The target was Killer protein from Methylobacterium: MIQSFHDSMTEAVFRGRCPKGFPADLFKAARRRLIALDGATALDDLKIPTSNRLHPLTADRAGQHAIAVNDQFRICFVWTDAGPERVEFTDYH

The starting binder was a nanobody (VHH), numbered sequentially along its chain: QLQLVESGGGLVQAGGSMRLSCAASRNIEDDRVGWHRQAPGKQRELVAKIFEGETGYADSVKGRFTISRDNTKNTVYLQMNSLKVEDTAVYYCAALDMDQAEHYWGQGTQVTVSS

Computed backbone of the complex, before any changes:
């Protein structure tokens, strides 16, 4: 279960609202990833589907993981025993 | 509003096989579906899952259990081979509705493995 969000945009998408300025064509895909993240009981749950490209992050994001939404966007988070924290929809750029 | 009904449990000898079925009241092709089990005095644990055509298993059942789906019957299966006494539990089917973000559970079916 998601414990916290990095920003209000990501939380709005999770709750079924498409914020102004959010890529509307990505809303459904992003929300499905957030729902899957919320339902994960272990980090390894996110290894399927393999298109998630689940991986740890490094450098200024060390301690985080990411799953892909597409080639430009991803969802970053900190995995904890209580669930994912600081969940953030963001681009790679 | 999703109803899940498990069937196929019962008594089986160690080393034997058994197949569980989970019938859904609607198409669940797009949902994450899993089998969980709970042994007496233990916490419920995920055993197998299927999502977007991919499967995952707990280490304790890898190579022995297979989850599969028949979308024409809205049914998910758990094929259990090489059963051990430690596999004795109530087995539950669960689905995560990917549109409504809700979990649904079946009533459970007992599997008893005798030595």
């Amino acid at each position: 279960m998601i414990q916290s969000f990095h920003d209000s945009m990501t939380e709005a998408v999770f709750r079924g609202r498409c914020p102004k300025g959010f890529p509307a064509d990505l809303f459904k895909a992003a929300r499905r990833r957030l729902i899957a993240l919320d339902g994960a009981t272990a980090l390894d749950d996110l290894k399927i589907p393999t298109s998630n490209r689940l991986h740890p992050l490094t450098a200024d994001r060390a301690g985080q993981h990411a799953i892909a939404v597409n080639d430009q966007f991803r969802i970053c988070f900190v995995w904890t025993d209580a669930g994912p924290e600081r969940v953030e929809f963001t681009d790679y750029h | 509003q999703l109803q899940l009904v498990e069937s196929g449990g019962g008594l089986v000898q160690a080393g034997g096989s058994m197949r569980l079925s989970c019938a859904a009241s609607r198409n669940i092709e797009d949902d994450r579906v899993g089998w969980h089990r709970q042994a007496p005095g233990k916490q419920r644990e995920l055993v197998a899952k299927i999502f977007e055509g991919e499967t995952g298993y707990a280490d304790s059942v890898k190579g022995r259990f297979t989850i599969s789906r028949d979308n024409t019957k809205n049914t998910v299966y758990l094929q259990m081979n090489s059963l051990k006494v430690e596999d004795t539990a109530v087995y539950y089917c669960a689905a995560l509705d990917m549109d409504q973000a809700e979990h649904y559970w079946g009533q459970g079916t007992q599997v008893t493995v005798s030595s």

All structures and effects described here were computed rather than measured, and real binding may differ.

Round 1 made the replacement E54L in CDR2 of the starting binder, which served as the parent sequence. E54 had lain against target I48, P49 and T50, hydrogen bonding to the backbone and side chain of T50. Compared with the parent sequence, E54L was predicted to reduce affinity greatly. The variant could not be placed reliably on the target. A leucine side chain cannot form hydrogen bonds, so the loss of the polar link to T50 was a likely cause.

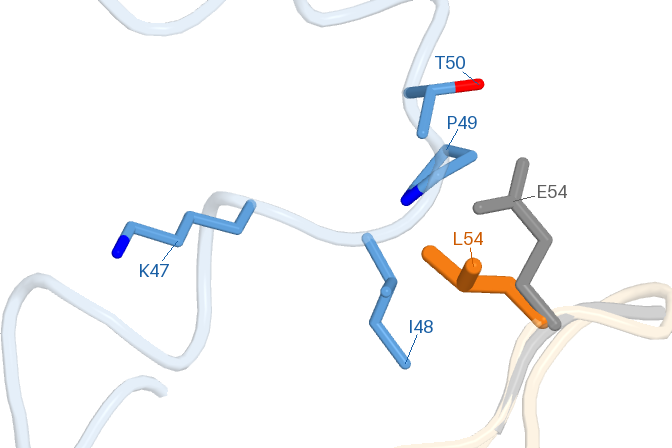
E54L laid onto the parent's pose, with the old side chain in gray, the new one in orange, and target K47, I48, P49 and T50 in blue. The close-ups each come from a single predicted structure, whose polar contacts are dashed; some don't hold up in repeat predictions, and the text doesn't count them.

Round 2 tested E52I in CDR2, where the glutamate had formed a salt bridge with target R32 and touched target P49. The prediction was that this replacement would severely compromise binding. No dependable arrangement of the complex emerged. Isoleucine removed a negative charge near an arginine-rich target helix, which may have explained the loss.

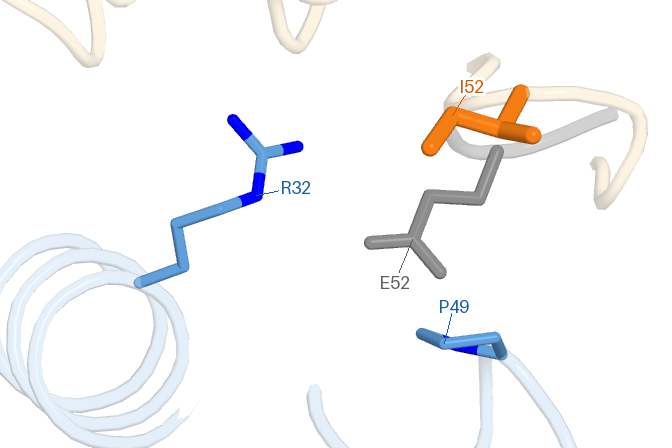
E52I laid onto the parent's pose, with target R32 and P49.

Round 3 introduced D97E in CDR3, at an aspartate that had only grazed target I35. The modelled interaction suffered badly, and the binder's position became uncertain. The contacts did not explain this result, although the longer side chain may have disturbed the shape of CDR3 despite keeping its charge.

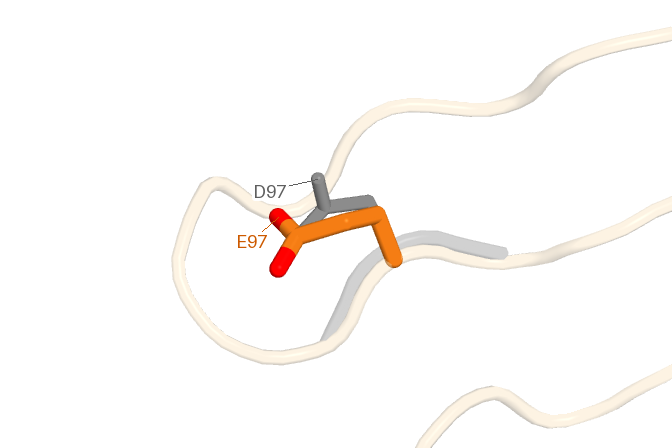
D97E, with no target residue near enough to be drawn.

In round 4, A101K replaced a CDR3 alanine that had rested against target I35. The variant was predicted to lose much of its affinity, and no convincing binding mode was found. A long, charged lysine probably fitted poorly where a methyl group had met a hydrophobic side chain.

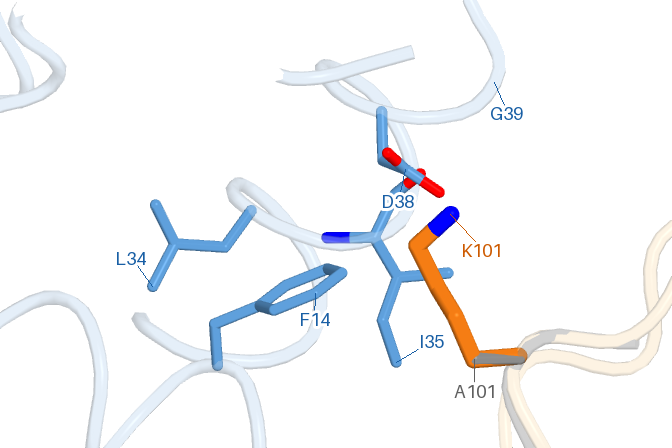
A101K laid onto the parent's pose, with target F14, L34, I35, D38 and G39.

Round 5 tested E54F, again replacing the CDR2 glutamate that had covered target I48 to T50 and hydrogen bonded to T50. Predicted affinity was sharply diminished versus the parent sequence, and the complex could not be modelled with confidence. Aromatic and aliphatic side chains had thus fared alike, suggesting that nonpolar surface could not substitute for the glutamate's hydrogen bonds.

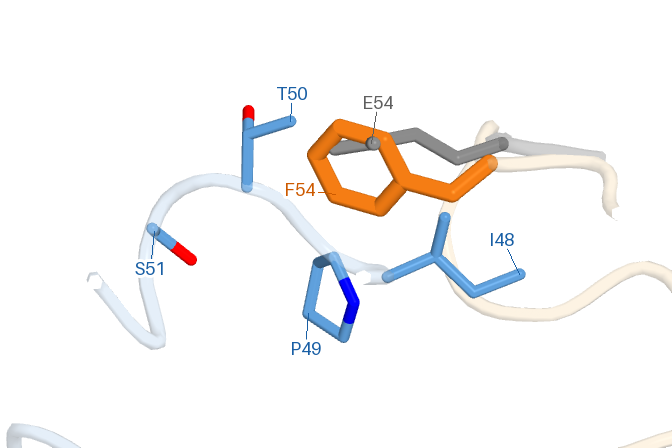
E54F laid onto the parent's pose, with target I48, P49, T50 and S51.

Round 6 made the replacement F51I in CDR2, where the phenylalanine had contacted target P49. Relative to the parent sequence, F51I was predicted to enhance affinity, and it was carried forward. I51 touched target I48 as well as P49, while binder M98 lost its contact with target I35. The smaller, branched side chain probably fitted this hydrophobic target loop more closely than the flat ring had.

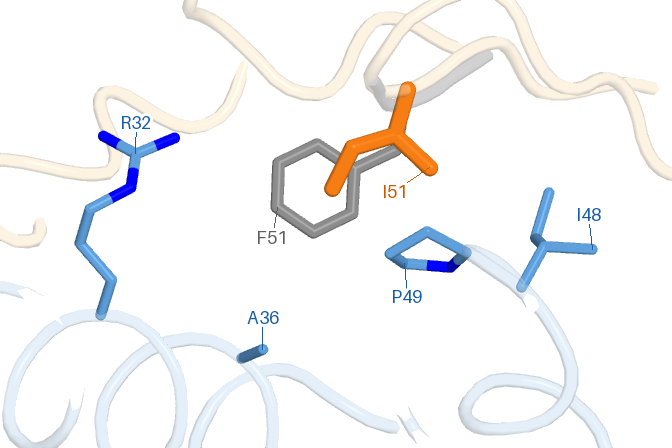
F51I, with target R32, A36, I48 and P49.

Round 7 introduced K49H in CDR2. The lysine had lain against target D45 and I48, forming a salt bridge with D45 and a hydrogen bond to its backbone. The prediction indicated that binding would be greatly improved, and this variant became the parent sequence. H49 still touched D45 and I48 but made none of the lysine's polar bonds. Meanwhile, binder R32 in CDR1 gained hydrogen bonds to the backbone of target D45 and I48. The shorter histidine may have let the surfaces settle together in a way that outweighed the lost salt bridge.

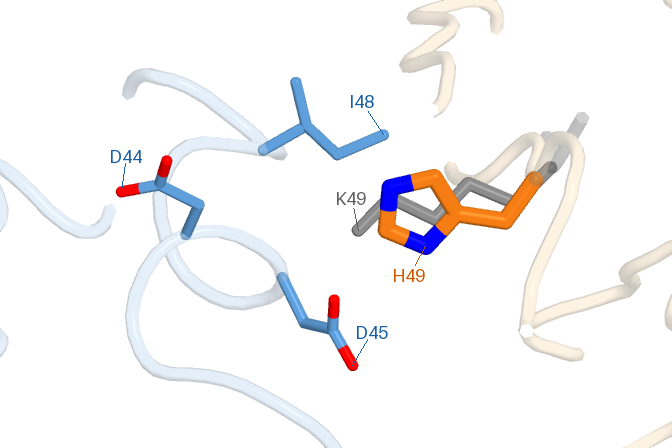
K49H, with target D44, D45 and I48.

In round 8, H49R replaced that histidine at its contact with target D45 and I48. The computed interaction suffered heavily, and H49 was kept. R49 formed a salt bridge with target D45, hydrogen bonded to the backbone of target D44 and retained contact with I48. These apparently favorable contacts did not account for the result, but they suggested that compactness mattered more here than charge pairing.

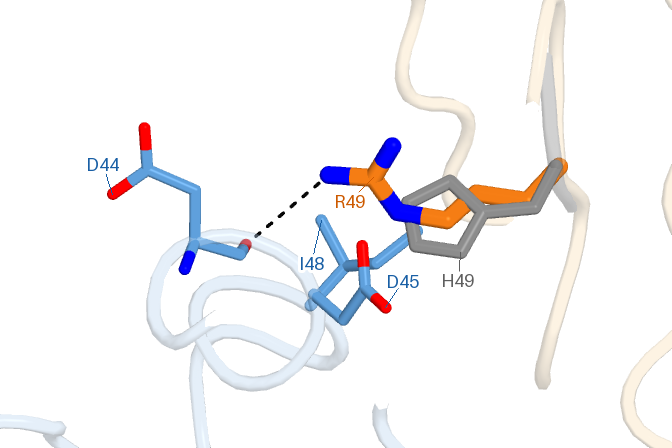
H49R, with target D44, D45 and I48.

Round 9 tested L96W in CDR3, where the leucine had leaned on target I35. The variant lost a great deal of predicted affinity. W96 reached target I35, D38 and G39 and hydrogen bonded to the I35 backbone. Target R32 lost its salt bridge with binder D99 and gained one with binder E52. The bulky indole may have disturbed the seating of CDR3 on the target helix, despite its broader contact.

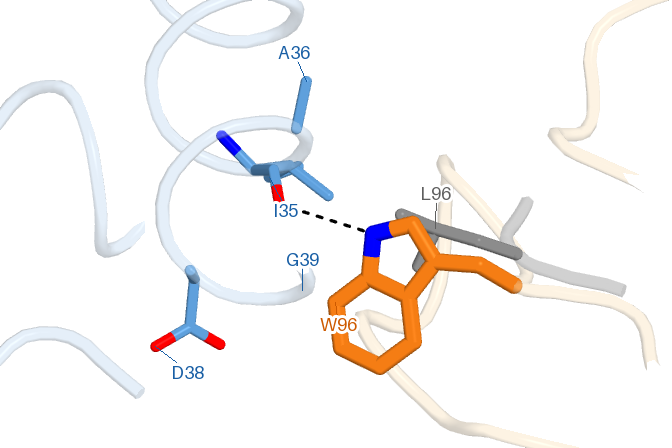
L96W, with target I35, A36, D38 and G39.

Round 10 introduced G56F at a CDR2 glycine that had made only marginal contact with target I48. Expected affinity was diminished versus the parent sequence. F56 lay against target D44 and I48, while binder R32 exchanged its hydrogen bonds to the backbone of target D45 and I48 for bonding to that of target G39. The added ring probably cost more by redirecting this arginine than it contributed in packing.

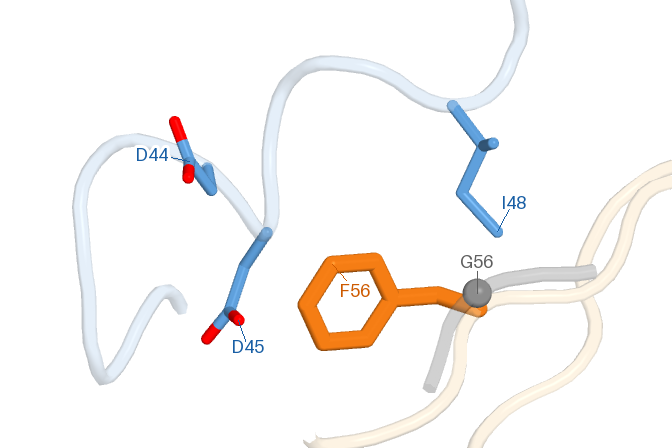
G56F, with target D44, D45 and I48.

In round 11, R32A shortened the binder's CDR1 arginine, which had hydrogen bonded to the backbone of target D45 and I48. Compared with the parent sequence, it was predicted to reduce affinity drastically. The binder no longer had a well-defined position on the target. This was consistent with the arginine acting as an anchor, since alanine has neither its reach nor its side-chain hydrogen bond donors.

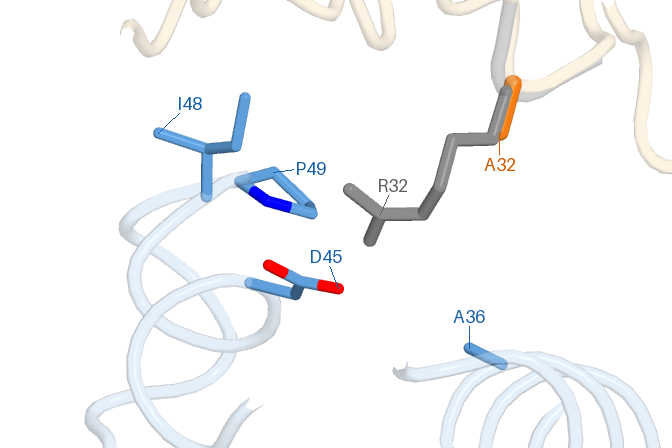
Binder R32A laid onto the parent's pose, with target A36, D45, I48 and P49.

Round 12 made the replacement D99W in CDR3. The aspartate had formed a salt bridge with target R32 and, through its own backbone, a hydrogen bond to target R31. Binding, as modelled, would be compromised by this change. W99 kept the backbone bond and lay against target K28 and R32, and the latter paired with binder E52 instead. This basic part of the helix appeared to suit a carboxylate better than a large aromatic group.

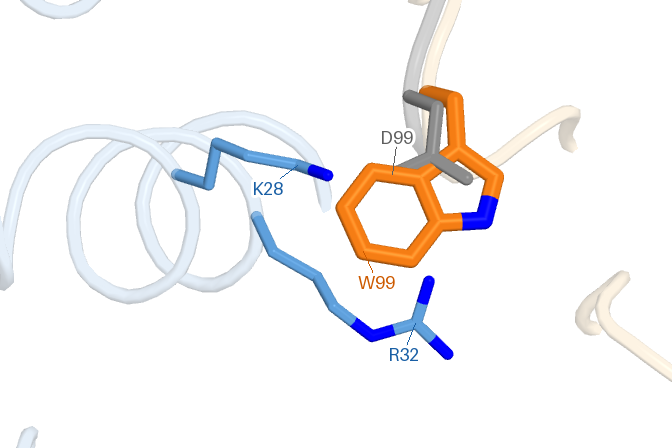
D99W, with target K28 and R32.

Round 13 tested M98L in CDR3, where the methionine of the current parent sequence had contacted target R32, I35 and A36. The predicted interaction benefited, and M98L was carried forward. L98 touched the same residues, so the contacts alone did not explain the gain. Leucine is less flexible than methionine and may have filled this patch on the helix at a lower cost in conformational freedom.

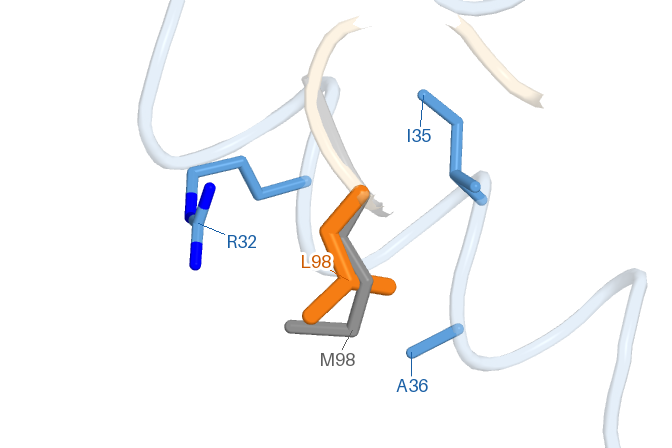
M98L, with target R32, I35 and A36.

In round 14, H49K restored the starting lysine in place of the histidine that had rested on target D45 and I48. The variant was computed to lose affinity. K49 touched I48 and regained the salt bridge with D45 and the hydrogen bond to its backbone, but binder R32 lost its bonds to the backbone of target D45 and I48. This mirrored round 7 and suggested that the longer lysine competed with the arginine for the same stretch of the target.

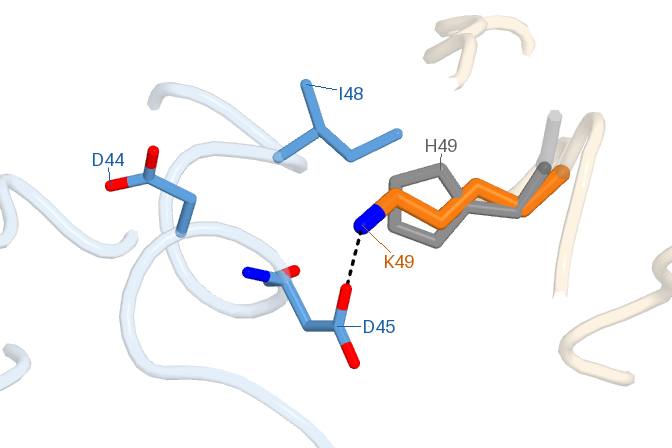
H49K, with target D44, D45 and I48.

Round 15 introduced L96Y at the CDR3 leucine that had contacted target I35. Predicted affinity fell below that of the parent sequence. Y96 lay against target I35 and G39 and hydrogen bonded to their backbones. Binder D99, however, lost its hydrogen bond to target R31 and its salt bridge with target R32, which paired with binder E52. As with tryptophan, an aromatic ring here seemed to gain local contacts at the expense of D99.

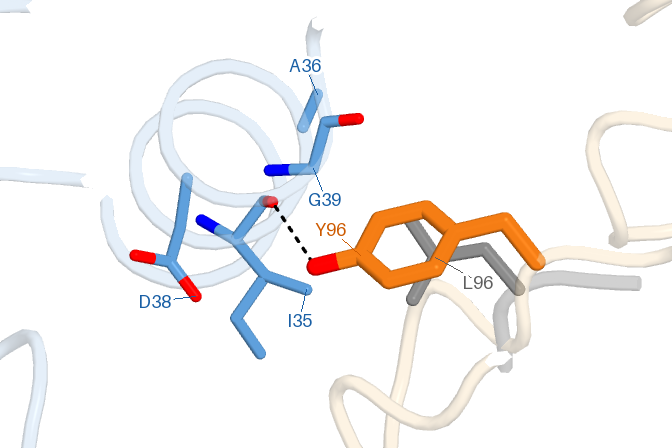
L96Y, with target I35, A36, D38 and G39.

Round 16 tested H49Y, exchanging the CDR2 histidine beside target D45 and I48 for a larger ring. Against the parent sequence, H49Y was predicted to reduce affinity strongly. Y49 touched I48 and hydrogen bonded to the D45 backbone, but the binder shifted on the target, and binder R32 lost its bonds to the backbone of those residues. Like lysine and arginine, tyrosine probably extended too far for this site.

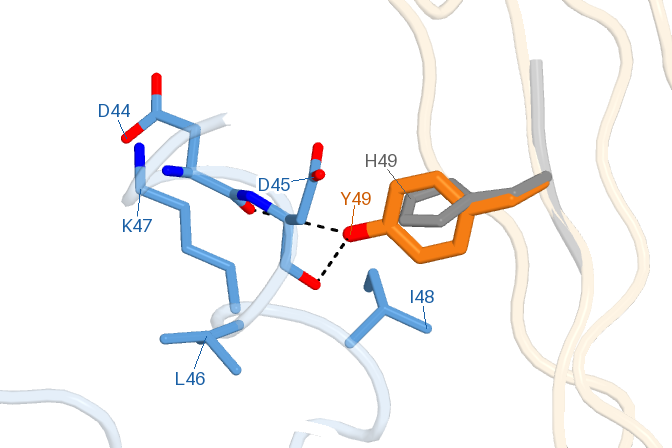
H49Y, with target D44, D45, L46, K47 and I48.

In round 17, L98G removed the CDR3 side chain that had covered target R32, I35 and A36. The prediction was that binding would be severely compromised. G98 made only faint contact with target R32 and I35. The likely cause was lost hydrophobic packing, perhaps compounded by a more flexible loop.

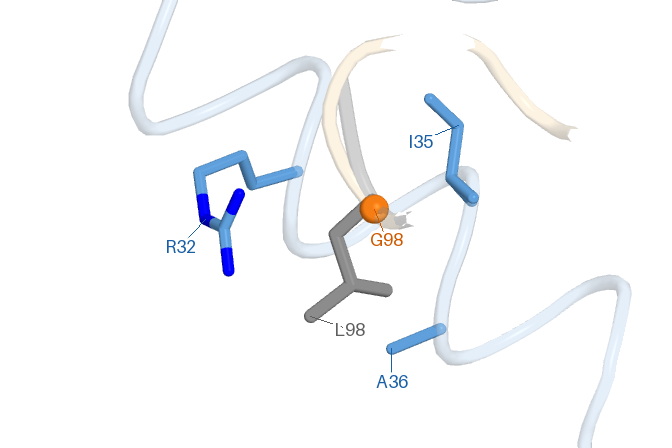
L98G, with target R32, I35 and A36.

The highest-ranked variant of the series carried F51I, K49H and M98L, and was predicted to bind far better than the starting binder, with a confidently modelled interface. Its sequence was: QLQLVESGGGLVQAGGSMRLSCAASRNIEDDRVGWHRQAPGKQRELVAHIIEGETGYADSVKGRFTISRDNTKNTVYLQMNSLKVEDTAVYYCAALDLDQAEHYWGQGTQVTVSS

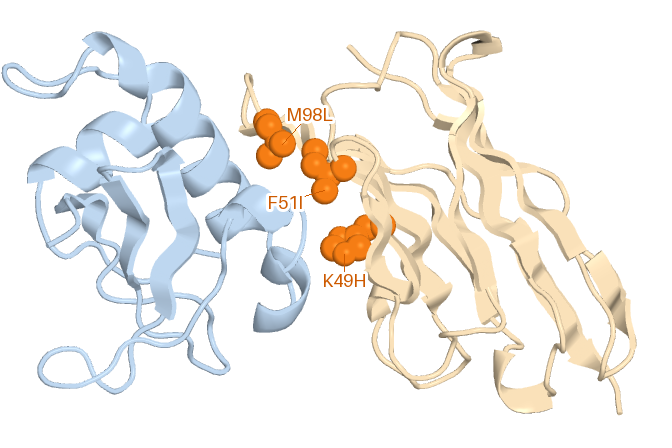
The whole final complex, with the target in pale blue, the binder in pale orange, and the side chains changed by K49H, F51I and M98L as orange spheres.

Overall, the predictions favored a binder that engaged two neighboring regions of the target. Along target D45 to T50, they favored an arginine at binder position 32 to reach the target backbone, a compact histidine at 49, a branched aliphatic isoleucine at 51 against target I48 and P49, and a glutamate at 54 to hydrogen bond with target T50. On the helix bearing target R31, R32, I35 and A36, they favored leucines at binder positions 96 and 98 and a small alanine at 101 around I35. Acidic side chains were preferred near the target's arginines: binder D99 held the salt bridge with target R32 in the final design, and binder E52 held it in several other variants. The backbones of binder D30, which was never varied, and D99 added hydrogen bonds to target R32 and R31, respectively.

The predictions disfavored hydrophobic replacements of binder E52, E54 or D99, longer side chains at 49, aromatic rings at 56 or 96, lysine at 101, truncation at 32 or 98, and even the conservative lengthening of D97. Added contacts were not in themselves a sign of higher predicted affinity, particularly when they came at the cost of the bonds made by binder R32 or D99.